Interviewer: A lone glutamate stands out in a site rich in leucines. It belongs to our target, the catalytic domain of a resolvase/invertase-type recombinase from Actinomycetes.

The target sequence is: MAVIGYARVSTSDQSLDAQEAQLRAAGCEVLYSDVMTGTKASRPEWDACRKALRTGDTLVITRLDRAGRSLKHLIEISEELTLKGVTLKVL

The starting minibinder is: MSRLERLAERIVRIFERHINKVTSPTLKRIFFSLLRAFDREASEAIARGETNVDELKDFAIRAMQLMVNIGGKELDFEEFKREVLGLQ

Predicted complex (target, then binder):
């Protein structure tokens, strides 16, 4: 059972260090993060995070609205995590 | 007002009653984002001339399940689901 953190930041936001500190304070042992630069659409760290998640893991994310997703997509992610037996926590 | 419009307004009122139980500012913020997404989905369905209400009910129920999954322990999912499914 692992506590895994994911953060997505832009270059115009608060420092990545602050979000990573928040995730570590929440107990995250492994961190994944994507930095959004301009028009870049790919999220390689999110893809890696999703593939690493196993039954009994907890996924902690810092900002749901910063996930850059429609709420439909976030609902689908939550359902996927439930099927995997992964707990979702939002700070 | 169409049947779909009336349904959407009633669902919003159900959401509002349930959010009054939540004390977490983080959960309240996420809830209002979900409510805005629901309003958008309903408006789009109305604009399409959609008459099947089941899609809006399904969206609302799945959105409330997300709220419970992310720590909305004050929320009674089964009561919410029952209220939404009972709408005509």
């Amino acid at each position: 059972m692992a506590v895994i953190g994911y953060a997505r930041v832009s270059t115009s936001d608060q420092s990545l260090d602050a979000q990573e500190a928040q995730l570590r304070a929440a107990g995250c042992e492994v961190l994944y993060s994507d930095v959004m630069t301009g028009t870049k659409a790919s999220r390689p760290e999110w893809d890696a995070c999703r593939k690493a998640l196993r039954t009994g893991d907890t996924l902690v994310i810092t900002r749901l609205d910063r996930a850059g997703r429609s709420l439909k997509h976030l609902i689908e992610i939550s359902e996927e995590l439930t099927l995997k037996g992964v707990t979702l926590k939002v700070l | 007002m169409s049947r779909l419009e009336r349904l959407a307004e009633r669902i919003v009122r159900i959401f509002e009653r349930h959010i009054n139980k939540v004390t977490s500012p983080t959960l309240k913020r996420i809830f209002f984002s979900l409510l805005r997404a629901f309003d958008r989905e309903a408006s789009e369905a109305i604009a399409r001339g959609e008459t099947n209400v089941d899609e809006l009910k399904d969206f609302a129920i799945r959105a409330m399940q997300l709220m419970v999954n992310i720590g909305g322990k004050e929320l009674d999912f089964e009561e919410f689901k029952r209220e939404v499914l009972g709408l005509q």

How do they meet?

Designer: Every structure and binding effect here is inferred by computation, not observed. Binder helix 2 lies against target L64, L71, V90 and L91. Helix 3 covers target K72, I75, L88 and V90, with polar links to S78, T82 and that glutamate, E79.

Interviewer: The first round makes the binder mutations F59I and L66E. What happens?

Designer: The modelled interaction gets far weaker, with no reliable pose. Both original residues rest on target I75, and F59 also on K72. Burying a charge beside I75 is a plausible cost.

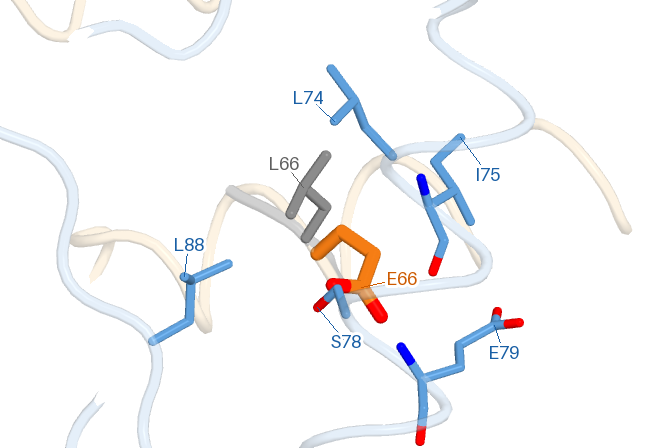
L66E overlaid on the earlier pose near target L74, I75 and E79, with the old side chain gray, the new orange and the target blue. Only one of the repeated predictions is pictured each time, with dashes for its possible hydrogen bonds; only those that persist from model to model count as bonds in the text.

Interviewer: What about R62W with N69Q?

Designer: They are predicted to destabilize the complex severely, leaving its arrangement uncertain. Binder R62 lies on target I75 and forms a salt bridge with E79, which tryptophan cannot do. Binder N69 hydrogen-bonds to target S78 and T82, and glutamine may be too long.

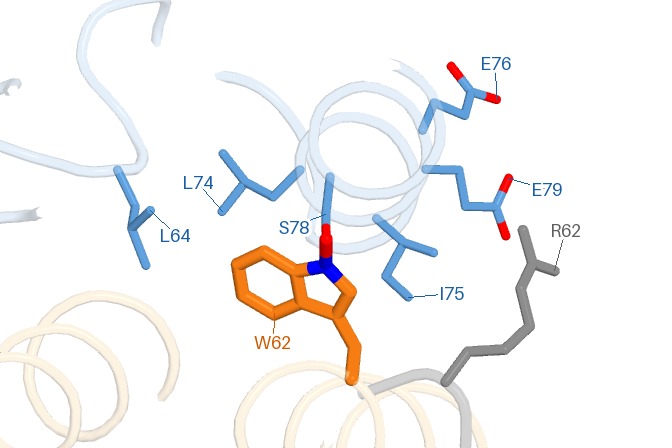
R62W near target I75, S78 and E79.

Interviewer: And L34V, R62L and N69T?

Designer: The modelled interaction weakens, again without a dependable pose. Leucine cannot pair with target E79, threonine may fall short of S78 and T82, and valine offers less to L71.

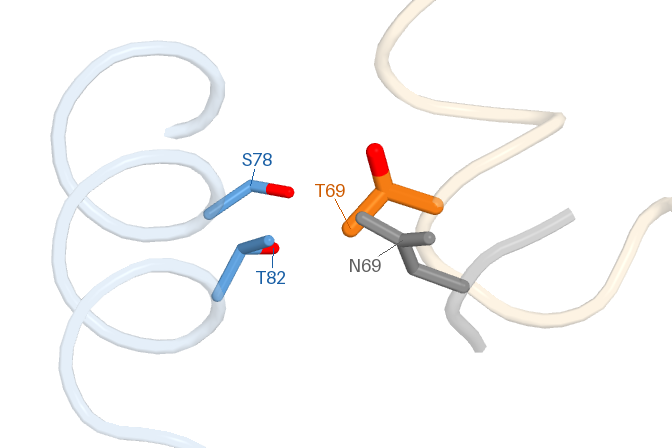
N69T beside target S78 and T82.

Interviewer: Next come F59R, A63S and I70L.

Designer: This set is predicted to stabilize the complex and becomes the running best. Binder L70 sits on target L64 and L88, where isoleucine met L88 and V90. R59 gives up phenylalanine's packing and only grazes target I75, while S63 brushes L71 and I75.

The pose shifts too. Binder L34 moves from target L71 to L64, I30 leaves V90, and A37 eases off L71, which now meets binder F38 and accepts a backbone hydrogen bond from E41. No single mutation can take the credit.

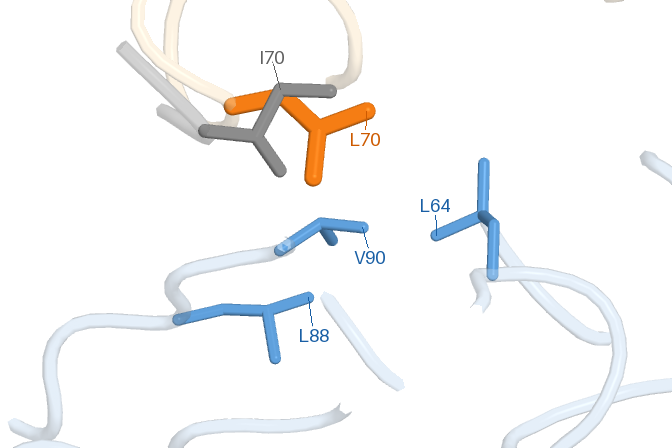
I70L among target L64, L88 and V90.

Interviewer: From there, what do S63M and L66T do?

Designer: They make the modelled interaction much weaker, and the pose is unresolved. Binder L66 covers target L74 and I75, which a small polar threonine probably does poorly. Methionine may also crowd the space serine occupies.

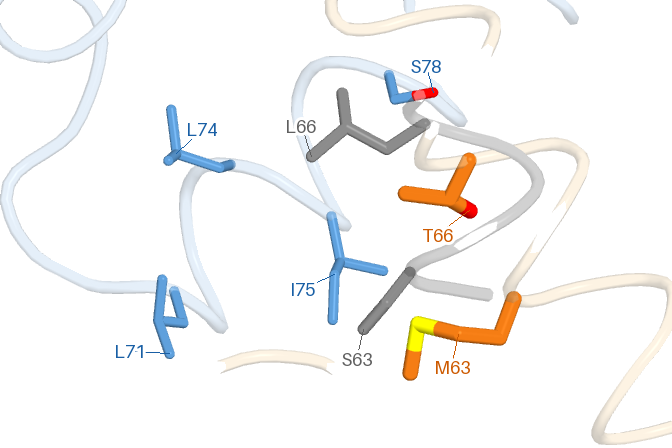
L66T and S63M near target L71, L74 and I75.

Interviewer: How about I30A and L66N?

Designer: Strong destabilization is predicted, with no trustworthy pose. Binder I30 only skims target L64, so I suspect the polar asparagine facing L74 and I75, although alanine could contribute.

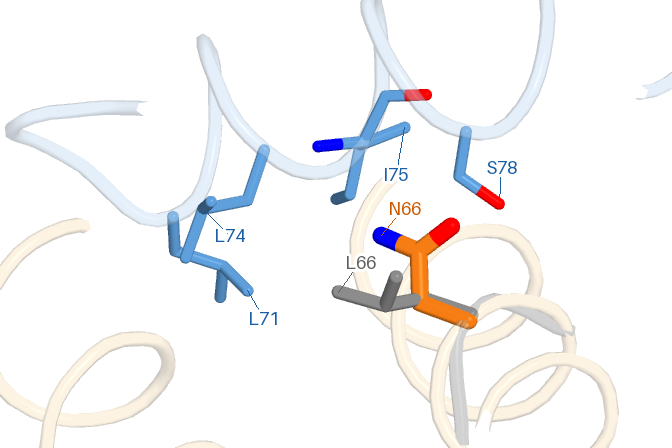
L66N overlaid on the earlier pose near target L71, L74 and I75.

Interviewer: Suppose we combine L34S, E41M and L70F.

Designer: The modelled interaction is far weaker and the placement unclear. Serine removes a greasy contact with target L64, methionine cannot make E41's hydrogen bonds to the backbone of target L71 and K72, and phenylalanine may fit badly against L64 and L88.

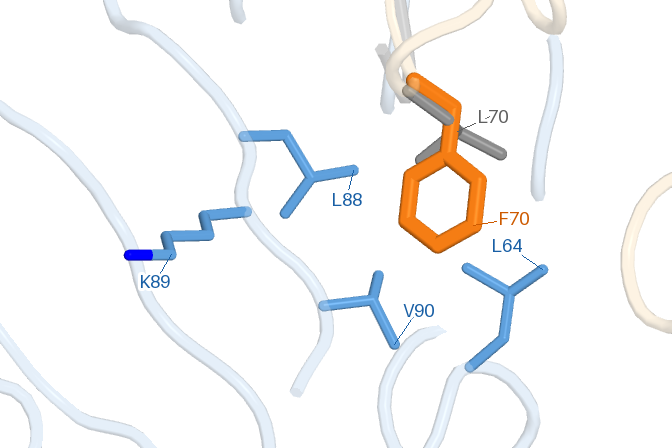
L70F overlaid on the earlier pose near target L64, L88 and V90.

Interviewer: What of A37N with L70Q?

Designer: That pair is predicted to destabilize the complex greatly, and no convincing pose emerges. Both put amides by target leucines: position 37 at the edge of L71, position 70 against L64 and L88. Those side chains offer no hydrogen bonds to repay the lost water.

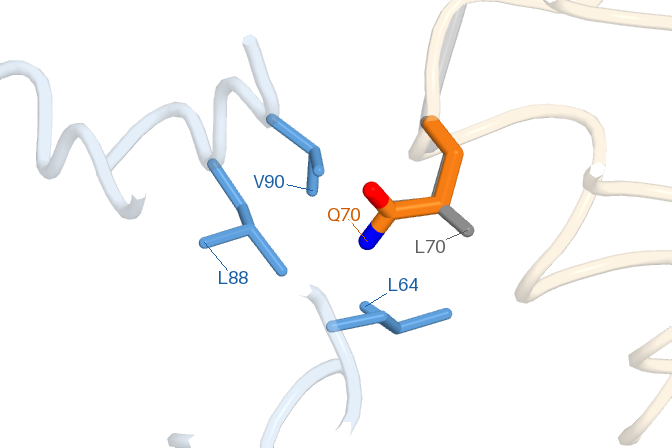
L70Q overlaid on the earlier pose near target L64, L88 and V90.

Interviewer: And E41F with L66K?

Designer: The modelled interaction weakens sharply, with no settled pose. Phenylalanine cannot replace E41's hydrogen bonds to the target backbone, and lysine brings a charge to target L74 and I75. Either could be responsible.

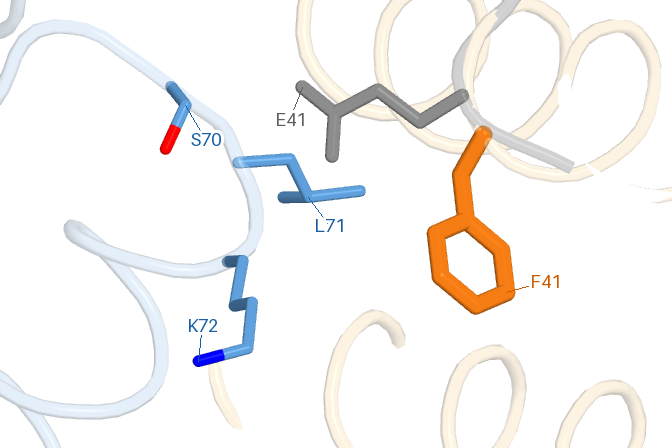
E41F overlaid on the earlier pose near target S70, L71 and K72.

Interviewer: What comes of T26R and L34I?

Designer: The modelled interaction gets stronger, making this the running best. Binder T26 has no lasting contact in the shifted pose, but the longer arginine lies along target L91 and hydrogen-bonds to the backbone of V90. I34 keeps leucine's contact with target L64.

Binder I30 and A37 regain target V90 and L71, while F38 loses L71 and L66 loses L74. Arginine's reach is an appealing explanation, but it is not tested alone.

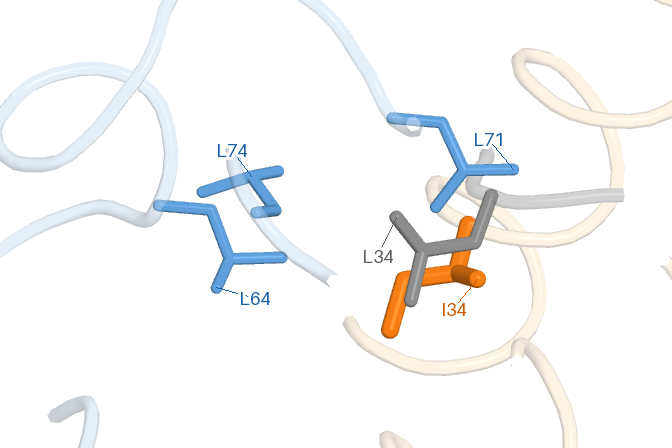
L34I near target L64, L71 and L74.

Interviewer: Now I30L and L70Y?

Designer: A large destabilization is predicted, and the pose becomes uncertain. Binder I30 rests on target V90 and L70 on L88. Tyrosine, like phenylalanine, may be too bulky at 70, though the change at 30 could matter too.

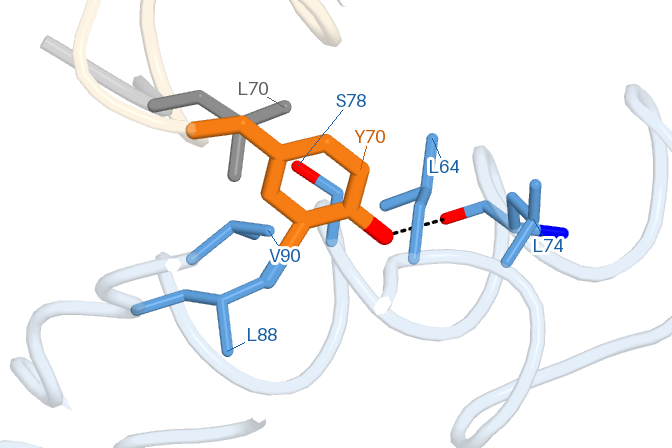
L70Y near target L64, L88 and V90.

Interviewer: What about T23S, I30M and L35A?

Designer: Together they are predicted to stabilize the complex, so they join the running best. Binder M30 meets target V90 just as isoleucine does, and positions 23 and 35 make no sustained target contact before or after. The contacts do not explain the gain.

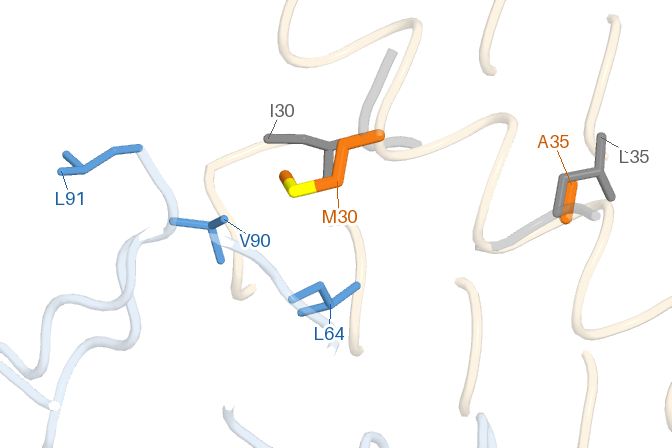
I30M and L35A, with target L64, V90 and L91.

Interviewer: Then I34L, S63A and Q88N?

Designer: The modelled interaction is essentially unchanged, so the running best stands. Binder position 34 holds target L64 with either side chain, and binder 88 stays clear of the target. A63 and F38 pick up packing on target L71 without a net benefit.

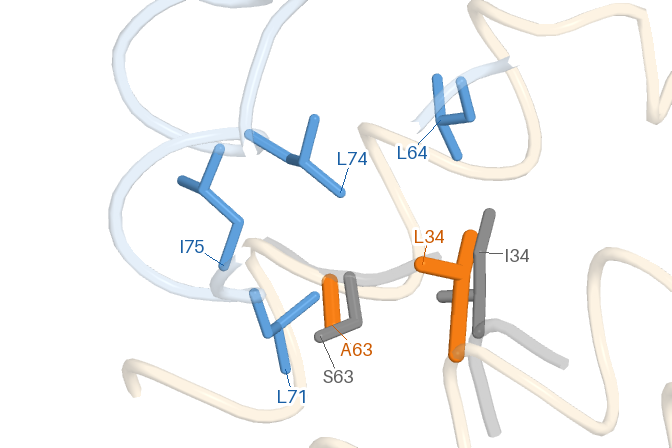
I34L and S63A near target L64, L71 and I75.

Interviewer: How do M30L and L70V fare?

Designer: They are predicted to destabilize the complex. The two positions trade partners: binder 30 moves from target V90 to L64, while 70 keeps L88 but exchanges L64 for V90. The same residues are covered, perhaps less snugly with the shorter valine.

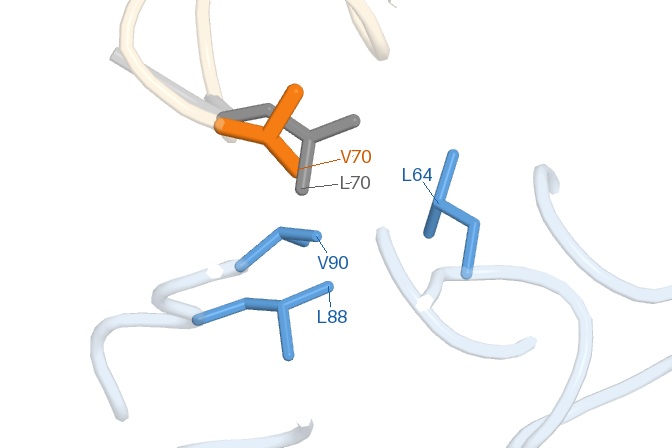
L70V among target L64, L88 and V90.

Interviewer: And E41A with R59H?

Designer: The modelled interaction gets weaker. Alanine loses both E41's packing on target L71 and its backbone hydrogen bond. H59 settles on L71, where arginine only skirted I75, and binder L66 gains packing on I75, but these apparently do not compensate.

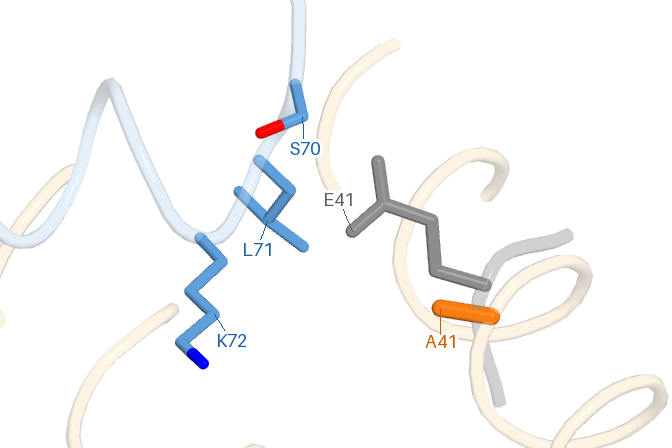
E41A beside target S70, L71 and K72.

Interviewer: What about S63A, M64F and L85E?

Designer: Predicted stability stays about level, and these are not kept. Binder A63 again presses on target L71, which serine only brushes. Binder positions 64 and 85 make no persistent target contact in either form.

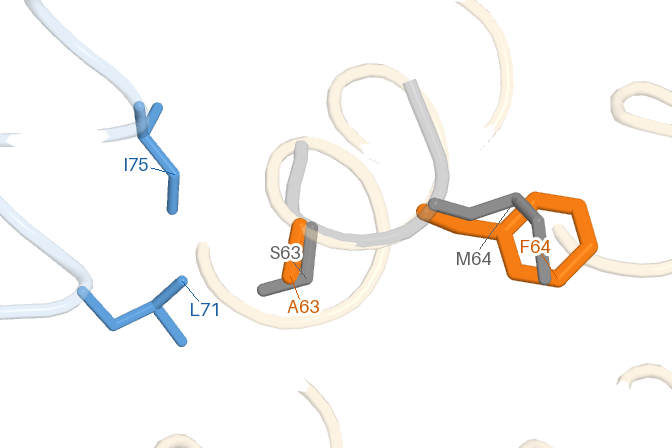
S63A and M64F, with target L71 and I75.

Interviewer: Which design is best overall?

Designer: The one from round twelve, carrying T23S, T26R, I30M, L34I, L35A, F59R, A63S and I70L. Its modelled interaction is far stronger than the starting design's, and its interface is confidently predicted.

Its sequence is: MSRLERLAERIVRIFERHINKVSSPRLKRMFFSIARAFDREASEAIARGETNVDELKDRAIRSMQLMVNLGGKELDFEEFKREVLGLQ

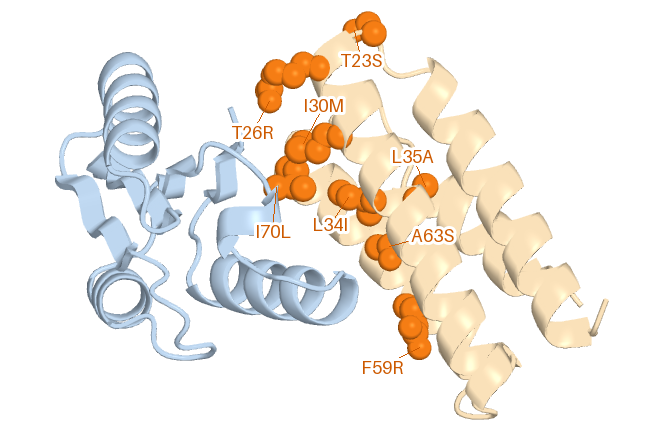
The final complex, with the target pale blue, the binder pale orange and side chains that differ from the start as orange spheres.

Interviewer: So what does this target want from a binder?

Designer: The predictions favor a nonpolar center of moderately sized side chains: methionine at binder 30 on target V90, isoleucine or leucine at 34 on L64, alanine at 37 on L71, and leucine at 70 on L64 and L88. They also favor keeping leucine at 66, near target I75.

Around that center they favor polar anchors: binder R26 to the backbone of target V90 and L91, E41 to the backbone of L71, R62 to E79, and N69 to S78 and T82.

They disfavor losing those anchors, putting polar or charged residues at 66, and placing rings, glutamine or valine at 70. Since every mutation comes with others, each preference is an inference from combinations.